A binder at this largely helical site had to cover a patch of leucine, isoleucine and methionine while accommodating the arginines and other polar groups around it. The target was an ANTAR domain-containing protein from Methylophilus, and the binder was a nanobody. All structures and changes in binding described here were predicted, not measured.

Target sequence: MRPLITDTPAPPSSTPRILLSPADQKLVDSARDILMHQRDLSEEQAYSLLLEMAEKRKTGVADISLQLVNITKRLTI

Starting nanobody: QLQLVESGGGLVQAGGSMRLSCAASRNSGIVASGWHRQAPGKQRELVAKIWHRGTDYADSVKGRFTISRDNTKNTVYLQMNSLKVEDTAVYYCAAADFDTNAVYWGQGTQVTVSS

In silico complex, binder last:
């Protein structure tokens, strides 16, 4: 049983990371890469932006990441 | 709302070159851009795409067309070289926008390649 991340002080050097399934982690990594390249963000900044987007839309970070990845695929050859 | 405006189309002789431009009203939220074309009586087809993994091209234009992006001008370009009559179409700029979870299209610009 893991404690909730919000009840544990996060290390000061990085954005807190949510424990995800391997498939969900791949989605988050892909979405992070999209934001890093599209907005010239660092890895940490891109991940923080994903968390902010998830909070604003009242959903999980994996769901936001899936939405970001899916929208880029709508321009497929 | 995201607005896309194409320019640069017109009449050109076969073997010639032309550059299309697509100016966006903002670049925030855009996560992929592309050019599509639609010839009379045909379905719209993707010609070129630029995204975080680089660029992709339809087989019919590889080696002749180049897509590029200038983020400082919110503009995506399509450089078309060695034009053929079969490249005649209306060319549409497209952008995938995460902020609205939608793909946006320009009004189109006509490219006519004469022999």
């Amino acid at each position: 049983m893991r404690p909730l991340i919000t009840d544990t002080p996060a290390p000061p050097s990085s954005t807190p990371r949510i424990l995800l399934s391997p498939a969900d982690q791949k989605l988050v990594d892909s979405a992070r890469d999209i934001l890093m390249h599209q907005r010239d963000l660092s890895e940490e900044q891109a991940y923080s932006l994903l968390l902010e987007m998830a909070e604003k839309r009242k959903t999980g970070v994996a769901d936001i990441s899936l939405q970001l990845v899916n929208i880029t695929k709508r321009l497929t050859i | 709302q995201l607005q896309l405006v194409e320019s640069g189309g017109g009449l050109v002789q076969a073997g010639g070159s032309m550059r299309l431009s697509c100016a966006a009203s903002r670049n925030s939220g855009i996560v992929a851009s592309g050019w599509h074309r639609q010839a009379p009586g045909k379905q719209r087809e993707l010609v070129a795409k630029i995204w975080h993994r680089g660029t992709d091209y339809a087989d019919s234009v590889k080696g002749r067309f180049t897509i590029s992006r200038d983020n400082t001008k919110n503009t995506v370009y399509l450089q078309m070289n060695s034009l053929k009559v079969e490249d005649t179409a209306v060319y549409y700029c497209a952008a995938a926008d995460f902020d609205t979870n939608a793909v946006y299209w320009g009004q189109g610009t006509q490219v006519t390649v004469s022999s």

Residues were numbered sequentially along each chain. Initially, the binder's CDR1 and CDR2 loops lay against target Ile34 and Thr72, while CDR3 reached Met53, Leu68, Ile71 and Leu75. Each round applied two substitutions to the incumbent, the best design so far.

Round 1 tested Ile30Gln+Val31Leu. The Ile30 backbone had hydrogen-bonded to target Gln38, and Val31 had touched target Ile34 and Thr72. Predicted binding was essentially unchanged, and the incumbent stayed. Gln30 made no lasting contact, but Leu31 took over the backbone bond and met target Leu68 and Thr72, perhaps compensating.

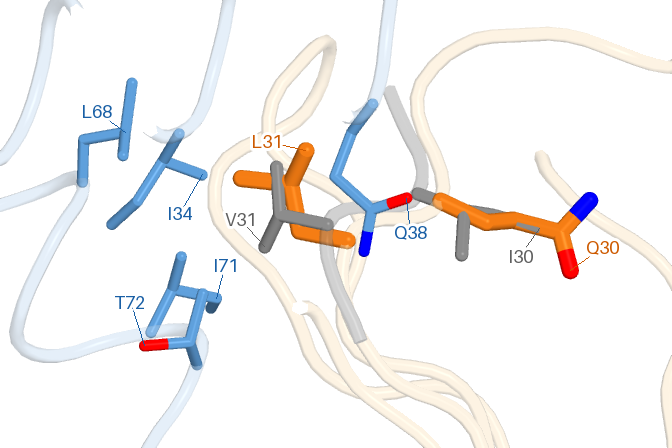
Ile30Gln+Val31Leu is shown with target Ile34, Gln38, Leu68 and Thr72 (old side chains gray, new orange, target blue). Each close-up shows one of several predicted models, with close polar atoms joined by dashes; some don't hold up in repeat predictions, and the text doesn't count them.

Round 2 introduced His52Leu+Ala95Trp. His52 in CDR2 had rested against target Ile34 and His37, while Ala95 in CDR3 grazed target Leu75. The variant was a poorer predicted binder and was dropped. It could not be placed reliably, so crowding by the large tryptophan remained a conjecture.

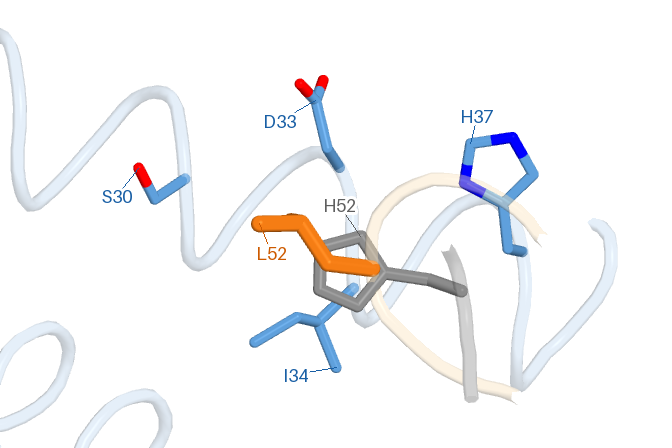
His52Leu is shown beside target Asp33, Ile34 and His37.

Round 3 altered the same residues, with the same initial contacts, through His52Trp+Ala95Val. The pair was predicted to boost binding and became the incumbent. Trp52 added target Gln38 to the histidine's partners, Val95 remained marginal, and binder Phe98 traded side-chain packing on target Arg57 for Leu35. Better nonpolar burial may have helped, though neither substitution was isolated.

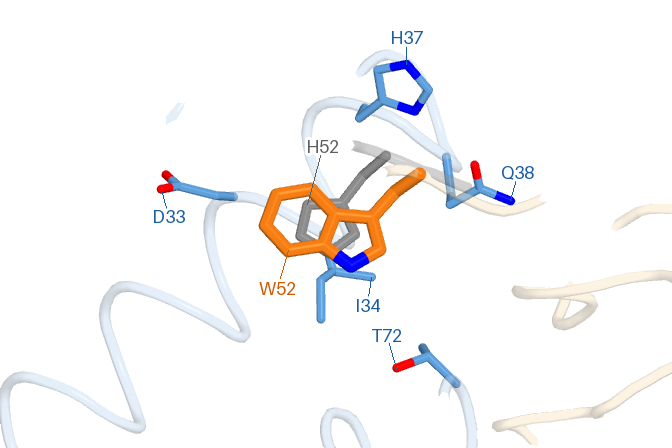
His52Trp is shown with target Ile34, His37 and Gln38.

Round 4 made Val31Ile+Gly34Pro in CDR1. Val31 had contacted target Gln38, Leu68 and Thr72, and Gly34 had skimmed target Leu75. By the model, this design was far less likely to bind, and it was discarded. No dependable complex emerged; proline may have distorted the backbone, although isoleucine could also have contributed.

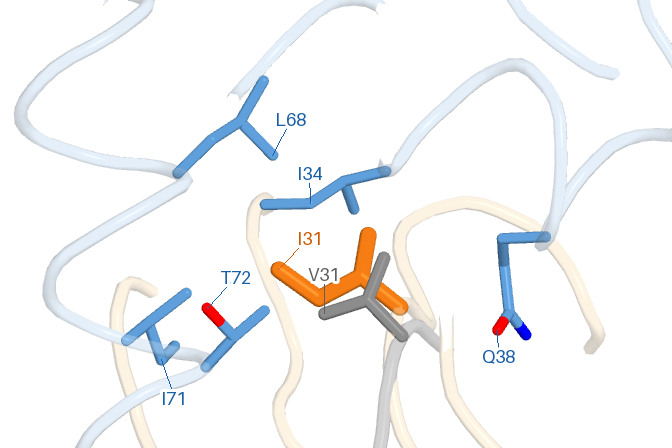
Val31Ile is shown among target Gln38, Leu68 and Thr72.

Round 5 tried Gly29Met+Lys49Ser. Gly29 had scarcely reached target Arg39, whereas Lys49 touched target Leu75 and hydrogen-bonded to the Thr72 backbone. Predicted binding held level, leaving the incumbent in place. Met29 met target Leu35, Arg39 and Leu49, and Ser49 bonded to the Leu75 backbone. Binder Asp99 lost its salt bridge to Arg39, possibly offsetting these gains.

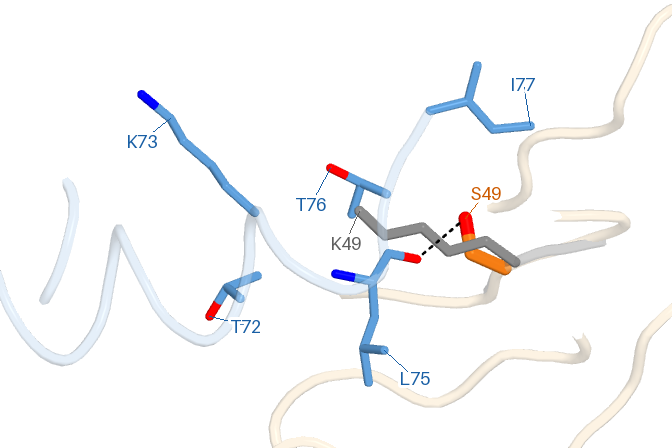
Lys49Ser is shown near target Thr72, Leu75 and Thr76.

Round 6 placed Ala94Tyr+Val95Asn at the start of CDR3, where both residues had only brushed target Leu75. The pair was predicted to diminish binding sharply and was rejected. No trustworthy arrangement was obtained, but added bulk and polarity may have unsettled the base of the loop.

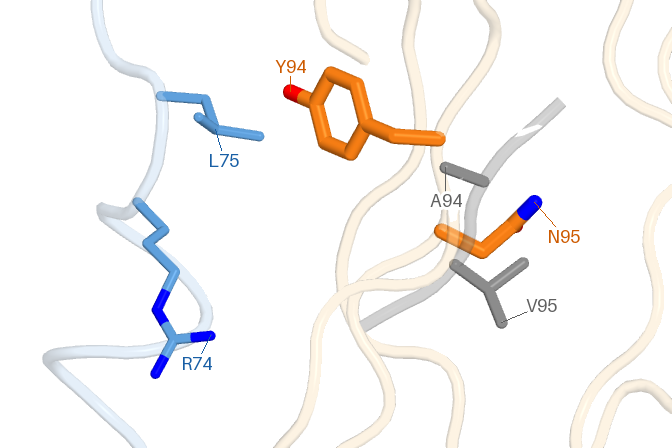
Ala94Tyr+Val95Asn is shown with target Arg74 and Leu75.

Round 7 examined Trp52Tyr+Asp99Ile. Trp52 had covered target Ile34, His37 and Gln38; Asp99 had formed the salt bridge to target Arg39 and a backbone hydrogen bond to Arg57. The result was a better predicted binder and was carried forward. Tyr52 lay against target Ile34, Val69 and Lys73, Ile99 kept the backbone bond, and the backbone of binder Asn27 engaged Arg39. The salt bridge thus appeared dispensable.

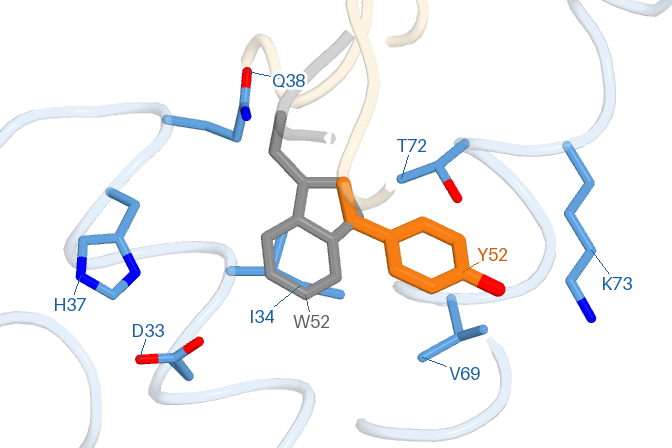
Trp52Tyr is shown with target Ile34, His37, Val69 and Lys73.

Round 8 applied Asn27Gln+Lys49His. Asn27 had supplied that bond to target Arg39, and Lys49 had leaned on target Leu75. The model rated the variant less likely to bind, and the incumbent stood. His49 touched target Leu75 and Thr76, but Gln27 disengaged and Tyr52 left target Val69 and Lys73, losses that may explain the decline.

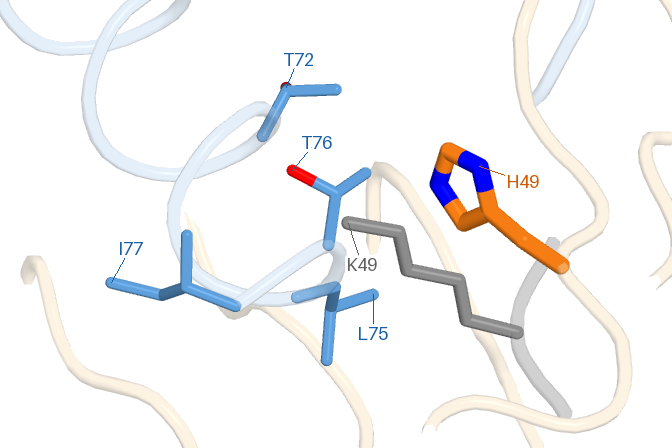
Lys49His is shown beside target Leu75 and Thr76.

Round 9 combined Tyr52Trp+Asn101Arg. Tyr52 had contacted target Ile34, Val69 and Lys73, and Asn101 in CDR3 had adjoined target Arg57. This much poorer predicted binder was not kept. Trp52 met target Asp33 and Ile34. Arg101 hydrogen-bonded to target Gln67 and Arg74 but brought its positive charge close to Arg57. Repulsion was a plausible cause, since Trp52 had been tolerated earlier.

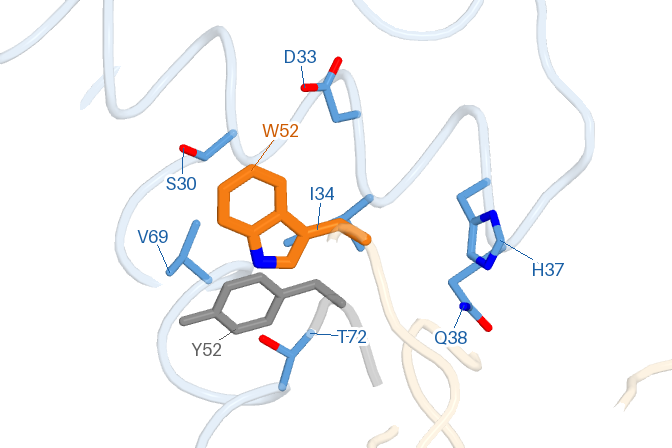
Tyr52Trp is shown near target Asp33, Ile34 and Val69.

Round 10 tested Gly34Arg+Tyr52His. Gly34 had hardly touched target Leu75, while Tyr52 still lay on target Ile34, Val69 and Lys73. The pair was predicted to boost binding greatly and became the incumbent. Arg34 lay along Leu75 and hydrogen-bonded to its backbone, whereas His52 retained only Ile34. Binder Lys49 gained a bond to the target Thr76 backbone, and Ser28 replaced Asn27 as a partner of target Arg39. Arginine's aliphatic stem and donor-rich tip probably suited a leucine with an available carbonyl, although its effect was not tested alone.

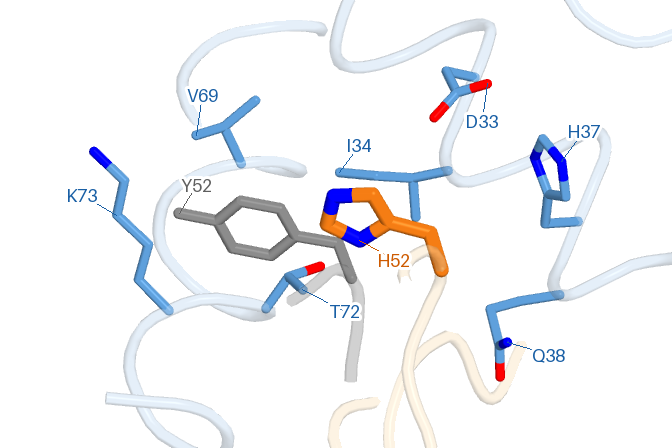
Tyr52His is shown with target Ile34, Val69 and Lys73.

Round 11 introduced Val31Gln+Arg34Met. Val31 had nestled among target Ile34, Arg39 and Leu68, and Arg34 had held target Leu75. By the model, binding became much less likely, so the incumbent remained. The complex was too uncertain to interpret, but glutamine may have suited the nonpolar patch poorly, and methionine lacked arginine's side-chain donors.

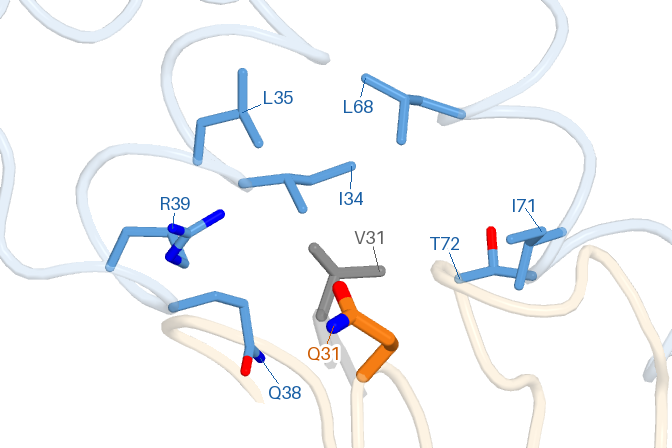
Val31Gln is shown among target Ile34, Arg39 and Leu68.

Round 12 made Gly29Glu+Val103Tyr. Gly29 had sat at the fringe of target Arg39, and Val103 in CDR3 against target Arg74 and Leu75. The pair was predicted to diminish binding and was set aside. Tyr103 kept the same partners, and Glu29 formed a salt bridge with Arg39, but binder Ser28 lost its backbone bond there. The new ion pair may not have repaid that loss.

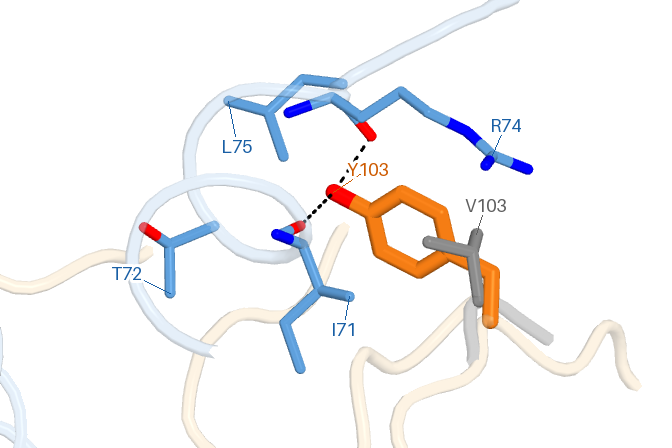
Val103Tyr is shown beside target Arg74 and Leu75.

Round 13 tried Gly29Trp+Val31His, replacing the glycine near target Arg39 and the valine that touched target Ile34, Arg39 and Leu68. The design was a far poorer predicted binder and was dropped. Its placement was unresolved; two aromatic rings may have overfilled the space around CDR1.

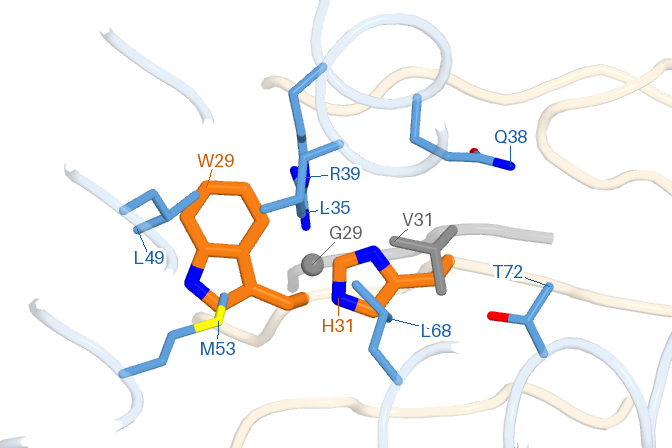
Gly29Trp+Val31His is shown with target Leu35, Arg39 and Leu68.

Round 14 examined Ser33Asp+His52Phe. Ser33 in CDR1 had made glancing contact with target Leu75, and His52 had touched target Ile34. The model judged binding far less likely, and the incumbent was retained. No reliable geometry was available, though burying a carboxylate near leucine could have been costly.

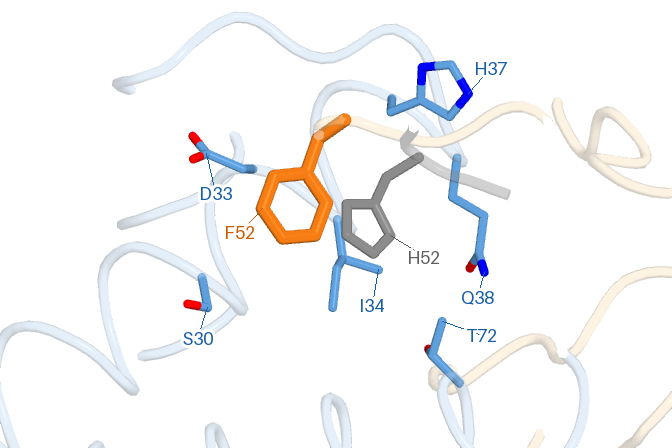
His52Phe is shown near target Ser30, Asp33, Ile34 and His37.

Round 15 applied Arg34Phe+Asn101Gln. Arg34 had hydrogen-bonded to the target Leu75 backbone, and Asn101 to target Gln67. The substitutions were predicted to diminish binding greatly and were rejected. Gln101 bonded to the Gln67 backbone. Phe34 contacted target Arg74 and Leu75 without a hydrogen bond, and binder Lys49 lost its bond to target Thr76. Nonpolar contact seemingly could not replace these polar links.

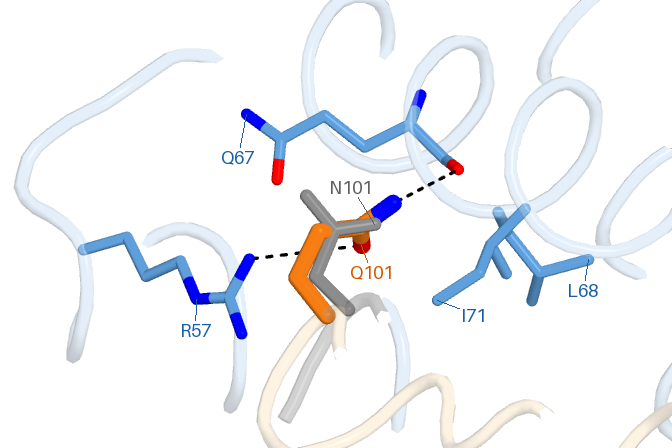
Asn101Gln is shown with target Arg57, Gln67 and Ile71.

Round 16 combined Lys49Tyr+His52Phe. Lys49 had bonded to the target Thr76 backbone, and His52 had rested on target Ile34. The variant was a poorer predicted binder, and the incumbent stayed. Phe52 touched target Ile34 and His37, while Tyr49 met Thr76 without the hydrogen bond, a possible cause. The milder decline than in round 14, which shared His52Phe, suggested that Ser33Asp had been harmful there.

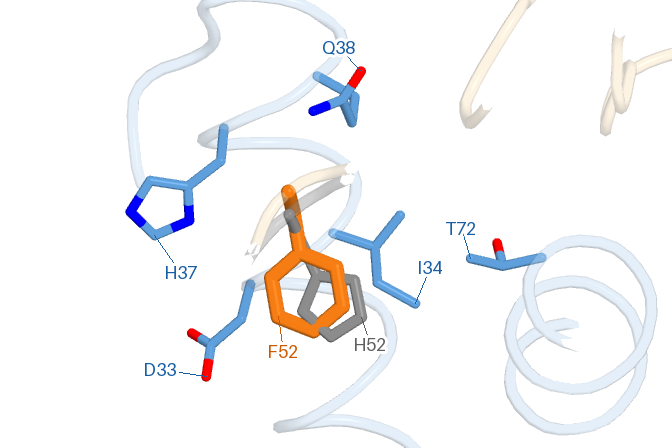
His52Phe is shown beside target Ile34, His37 and Gln38.

The best design overall came from round 10 and was a far better predicted binder than the starting nanobody. It carried Gly34Arg+Ala95Val+Asp99Ile; because position 52 had returned to histidine, the net gain belonged jointly to these three substitutions.

Final nanobody: QLQLVESGGGLVQAGGSMRLSCAASRNSGIVASRWHRQAPGKQRELVAKIWHRGTDYADSVKGRFTISRDNTKNTVYLQMNSLKVEDTAVYYCAVADFITNAVYWGQGTQVTVSS

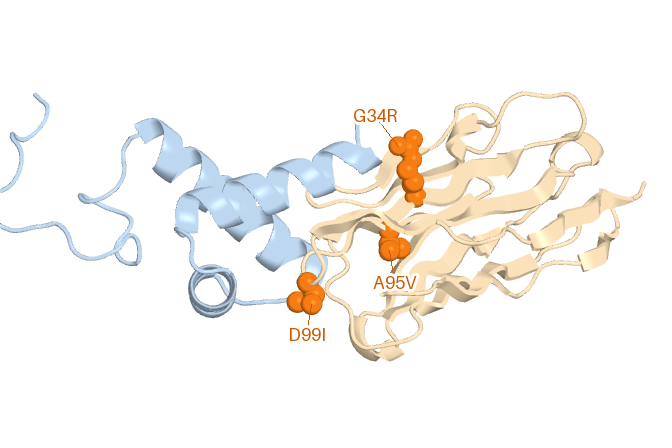
The final complex is shown with the target pale blue, the binder pale orange and the side chains differing from the start as orange spheres.

Taken together, the predictions favored nonpolar contacts bordered by hydrogen bonds involving backbone groups. Aromatic Phe98 of the binder covered target Leu35, Leu49, Met53, Ile64 and Leu68, while compact binder residues Ala94, Ala96 and Val103 surrounded target Leu75. Framework Arg69 and Asn71 engaged the target stretch from His37 to Asp40, although they, like Phe98 and Ala96, were never varied. The preferred binder had a modest aliphatic residue at 31, long hydrogen-bond donors at 34 and 49 for the target Leu75 and Thr76 backbone, and neutral asparagine at 101 facing target Gln67. Histidine sufficed at 52 against target Ile34.

With the caveat that all substitutions came in pairs, the predictions disfavored polar residues at binder position 31, aspartate at 33, proline or nonpolar replacements for Arg34, large aromatics at 94 or 95, and positive charge beside target Arg57. At target Arg39 they favored hydrogen bonds from the CDR1 backbone, with no evident need for a salt bridge.